The target is DUF86 domain-containing protein.

Target sequence: MSDRDERSLREIVRLCDNGTRLAGRGHEWFVSDELNTPGLAAESIIIKIGENVARLSDETIVANPQVPWSSIKRMRDRLAHHYEATDYDAVWATLSADLPRVRAAIASLLAE

Starting binder sequence: MKKEEEIKKVLKKALELGLEGTLSAIFDAYEILPKFLKKLGIKNKKHIAKLYQILEEGQLEVEDSPPEEFEEILEEVVEEFVEVVEKDEKEQ

All structures and binding outcomes described here are computed, not measured.

## Variant 1: Y52F

Y52F removes the hydroxyl from a tyrosine in binder helix 3 that rests against target P65 and Q66. The substitution is predicted to be tolerated, with no clear gain, so the starting design is kept. F52 makes the same contacts, which suggests that the hydroxyl contributes little.

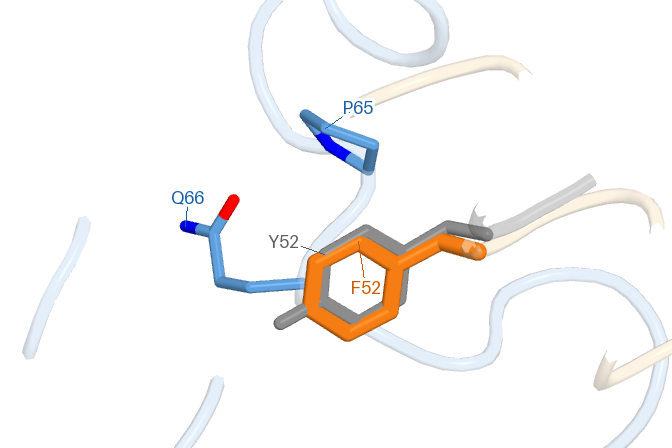
Y52F beside target P65 and Q66, with the old side chain in gray, the new one in orange and target residues in blue. Here and below, any dashes link polar atoms that lie close in one sampled model; a bond that most other predictions lack is treated as absent in the text.

## Variant 2: M1S

M1S changes the binder's first residue, which lies in a loop and has no stable contact with the target. The substitution is expected to enhance affinity and is carried forward in the best design so far. S1 does not engage the target either, so the contacts do not explain the gain.

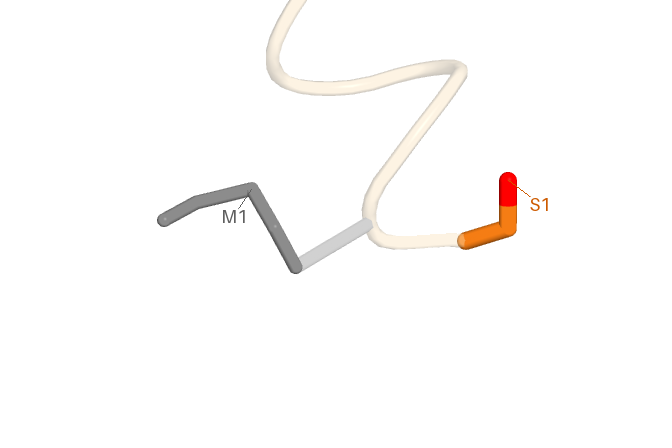
M1S, with the old binder laid onto the new pose and no target residue close enough to draw.

## Variant 3: H47N

H47N replaces a histidine in binder helix 3 that makes no lasting target contact. Predicted binding is essentially unchanged, and the substitution is not retained. N47 also stays out of the interface, which probably accounts for the neutral result.

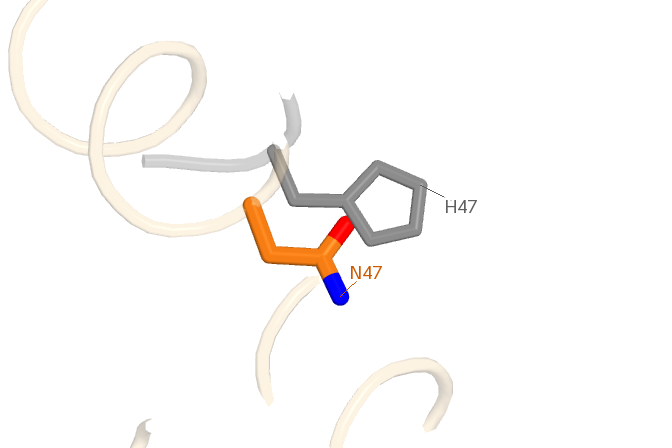
H47N, with no target residue near enough to show.

## Variant 4: E56N

E56N alters a glutamate in binder helix 3 that lies against target P68 and S70 and hydrogen-bonds to the S70 and S71 backbone and the S71 side chain. The variant is predicted to bind far more weakly than the best design so far. It cannot be placed reliably on the target, perhaps because the shorter, neutral asparagine cannot reproduce those hydrogen bonds.

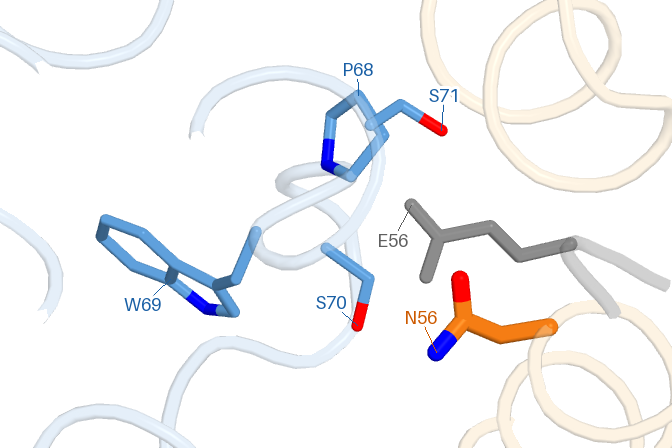
E56N laid onto the earlier design's pose, with target P68, W69, S70 and S71.

## Variant 5: E56L

E56L puts leucine in place of the same glutamate, the hydrogen-bonding partner of target S70 and S71. This is predicted to be severely damaging, and no dependable binding mode emerges. A leucine side chain cannot form hydrogen bonds, so nonpolar packing alone appears insufficient here.

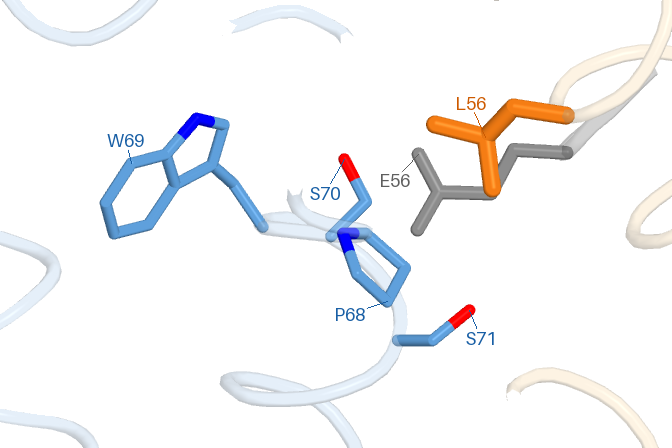
E56L near target P68, W69, S70 and S71.

## Variant 6: D28L

D28L removes an aspartate in binder helix 2 that forms a salt bridge with target R101. The modelled interface deteriorates sharply. L28 only grazes R101, and binder S24 loses its backbone hydrogen bond to that arginine, although binder G21 gains one to target R78. The aspartate probably both complements the charge of R101 and holds it in position.

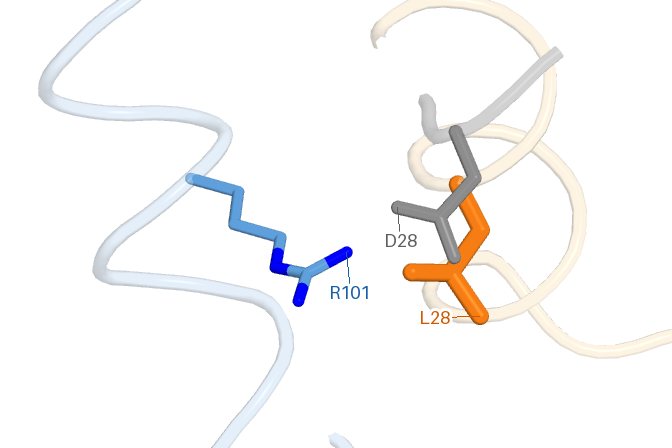
D28L beside target R101.

## Variant 7: Y52Q

Y52Q exchanges the binder's aromatic ring at target P65 and Q66 for a flexible amide. It is expected to reduce affinity greatly, and the binder's placement becomes uncertain. Since phenylalanine is tolerated, the likely loss is the ring, whose flat face suits packing against proline.

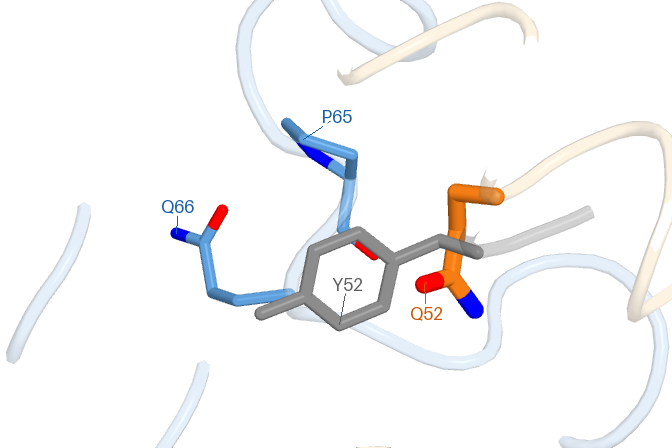
Y52Q with target P65 and Q66.

## Variant 8: E63N

E63N neutralizes and shortens a side chain in binder helix 3 that forms a salt bridge with target R78. The variant is predicted to bind more weakly. N63 has no persistent partner, and the salt bridge from binder D64 to target R74 disappears. Binder A49 and L60 also lose their packing against target P65 and R74, respectively, suggesting that the glutamate helps seat the whole helix.

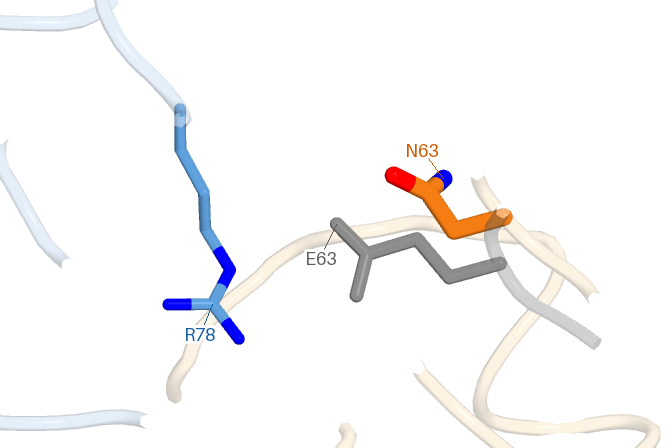
E63N near target R78.

## Variant 9: L23R

L23R introduces a positive charge in binder helix 2, where leucine nestles against target S71, M75 and D98. The substitution is predicted to diminish binding drastically, and no reliable complex is obtained. Despite the nearby acidic D98, the site probably needs a compact nonpolar group against M75.

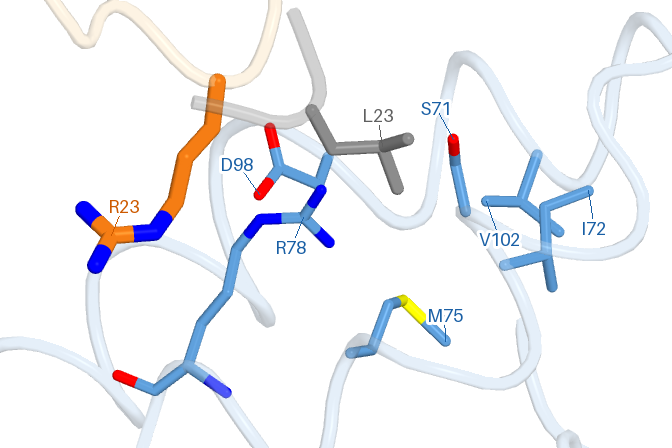
L23R laid onto the earlier design's pose, with target S71, I72, M75, R78, D98 and V102.

## Variant 10: Y52T

Y52T places a small, branched residue where the binder's tyrosine covers target P65 and Q66. The variant is predicted to bind much more weakly, with no well-defined position on the target. Threonine is probably too short to replace the ring, and it is also a relatively poor helix former.

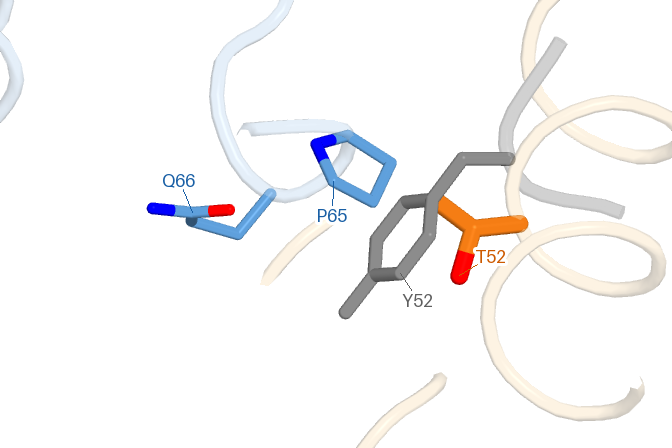
Y52T next to target P65 and Q66.

## Variant 11: E63R

E63R reverses the charge of the binder glutamate paired with target R78. It is expected to reduce affinity. R63 sits close to the positively charged target R74 and R78, while binder L60 loses contact with R74 and binder S24 loses its backbone hydrogen bond to target R101. Repulsion may contribute, but the result for E63N suggests that losing the acid is itself costly.

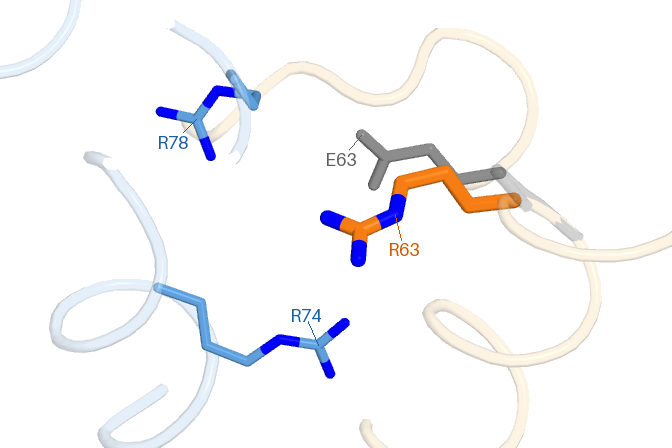
E63R with target R74 and R78.

## Variant 12: I26S

I26S trims an isoleucine in binder helix 2 that packs against target P68 and S71. The modelled interface deteriorates. S26 hydrogen-bonds to S71 and the backbone of binder G21 to target R78, but binder E56 loses its bond to the S71 side chain. The new polar contacts apparently do not make up for that bond and the lost nonpolar packing.

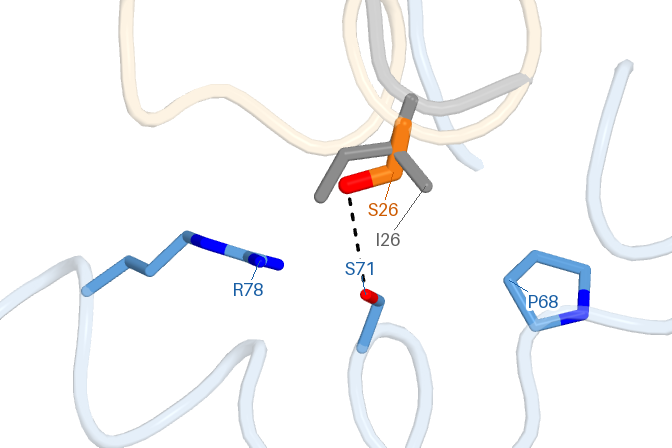
I26S with target P68, S71 and R78.

## Variant 13: S24E

S24E replaces a serine in binder helix 2 that hydrogen-bonds to target D98 through its side chain and to target D98 and R101 through its backbone. The substitution is predicted to be highly damaging. E24 only brushes target A97, D98 and R101. Glutamate is probably too large for this close approach and may be repelled by D98.

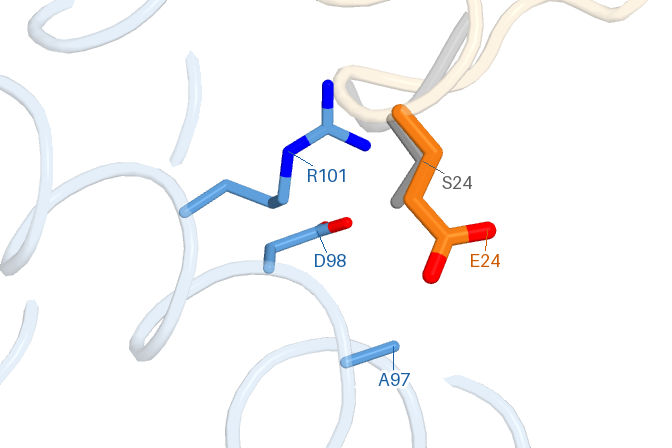
S24E near target A97, D98 and R101.

## Variant 14: Y52R

Y52R substitutes a long, charged side chain for the binder tyrosine lying on target P65 and Q66. It is predicted to diminish binding greatly and leaves the docking uncertain. Length alone apparently cannot stand in for an aromatic ring.

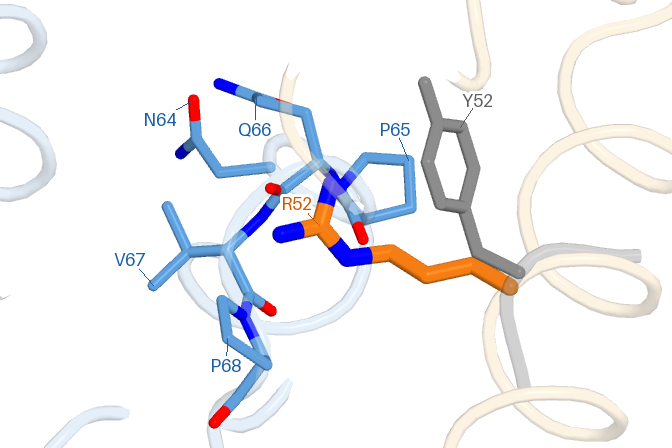
Y52R laid onto the earlier design's pose, with target N64, P65, Q66, V67 and P68.

## Variant 15: L23K

L23K puts lysine at the binder position that contacts target S71, M75 and D98. The variant is predicted to bind far more weakly and has no reliable placement. As with arginine, the likely cost is burying a charge where leucine provides nonpolar packing.

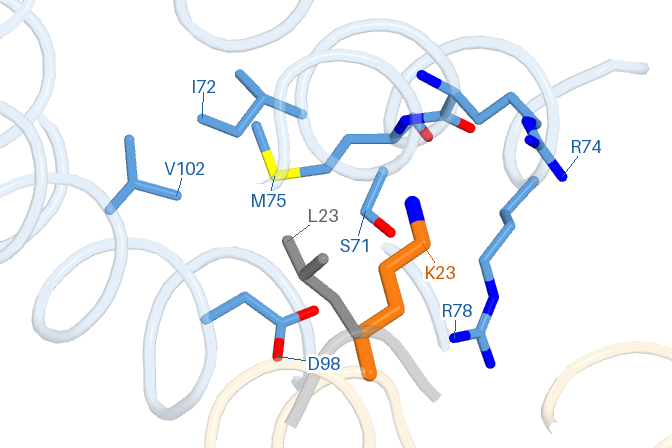
L23K with target S71, I72, R74, M75, R78, D98 and V102.

## Variant 16: L23H

L23H swaps the same leucine, beside target S71, M75 and D98, for a polar ring. This is expected to reduce affinity sharply, and the binding mode is again unresolved. Histidine is mostly uncharged, so polarity or shape probably matters here as well as charge.

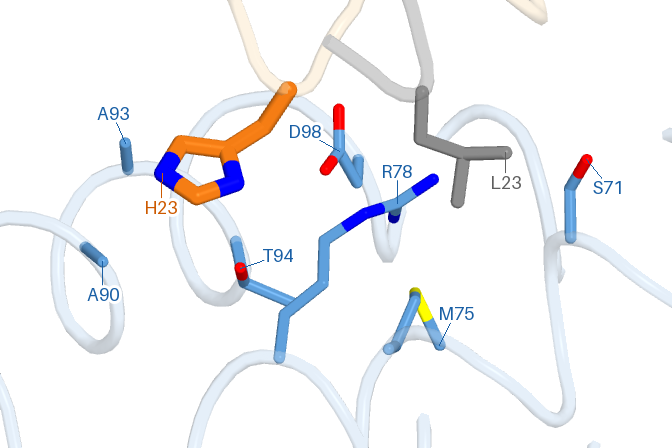
L23H with target S71, M75, R78, A90, A93, T94 and D98.

## Variant 17: P34G

P34G replaces a proline in binder helix 2 that has no sustained target contact. It is predicted to boost binding greatly and joins M1S in the best design so far. G34 also stays out of contact, but binder F27 now packs against target I72. Binder E56 loses its packing against target P68 and S70 and its hydrogen bond to the S70 backbone. Removing proline's backbone constraint may let helix 2 settle better, although the contacts alone do not explain so large a gain.

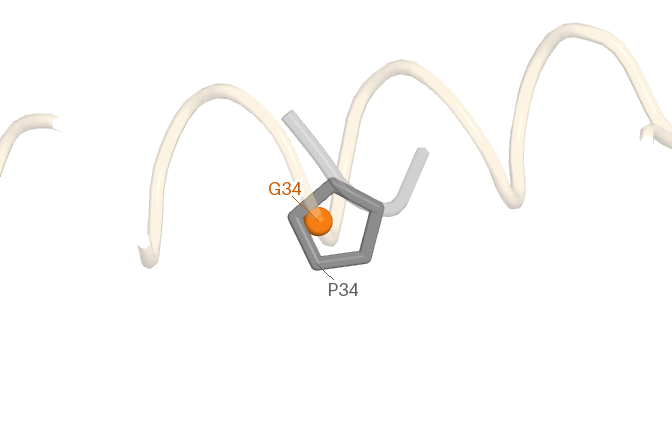
P34G, with no target residue close enough to appear.

## Final design

The best design overall carries M1S and P34G: SKKEEEIKKVLKKALELGLEGTLSAIFDAYEILGKFLKKLGIKNKKHIAKLYQILEEGQLEVEDSPPEEFEEILEEVVEEFVEVVEKDEKEQ

It is predicted to bind far more tightly than the starting design, and its interface is modelled with confidence.

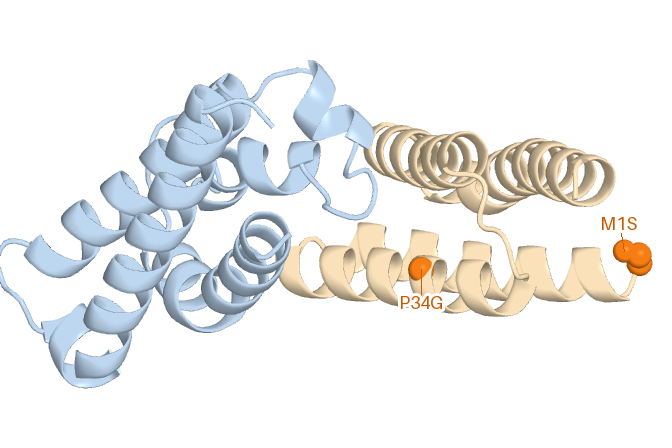
The final complex, with the target in pale blue, the binder in pale orange and the substitutions M1S and P34G marked by orange spheres.

## What the predictions favor

The predictions favor a nonpolar core on binder helix 2. In the final design, L23 contacts target S71, I72, M75 and D98, and I26 contacts target P68 and S71. Binder F27 reaches target P68, I72, R101, V102 and A105, while Y30 lies along the target's Q66–P68 loop, though neither aromatic residue is varied. On helix 3, position 52 needs a ring such as tyrosine or phenylalanine against target P65 and Q66.

Around this core, the predictions favor a small hydrogen-bonding residue at binder position 24, next to target A97 and D98, and acids facing the target's arginines. Binder D28 and E31 pair with R101, and E63 pairs with R78 at the start and R74 in the final design. Glutamate is strongly preferred over asparagine or leucine at binder position 56 while P34 is present, but it is no longer a main contact after P34G. Away from the interface, serine at position 1 and glycine in place of the helical proline at position 34 are both favored.

The binder changes to avoid are polar or charged residues at 23, a small polar residue at 26, a long acidic side chain at 24, loss of the ring at 52, and loss of the negative charge at 28 or 63.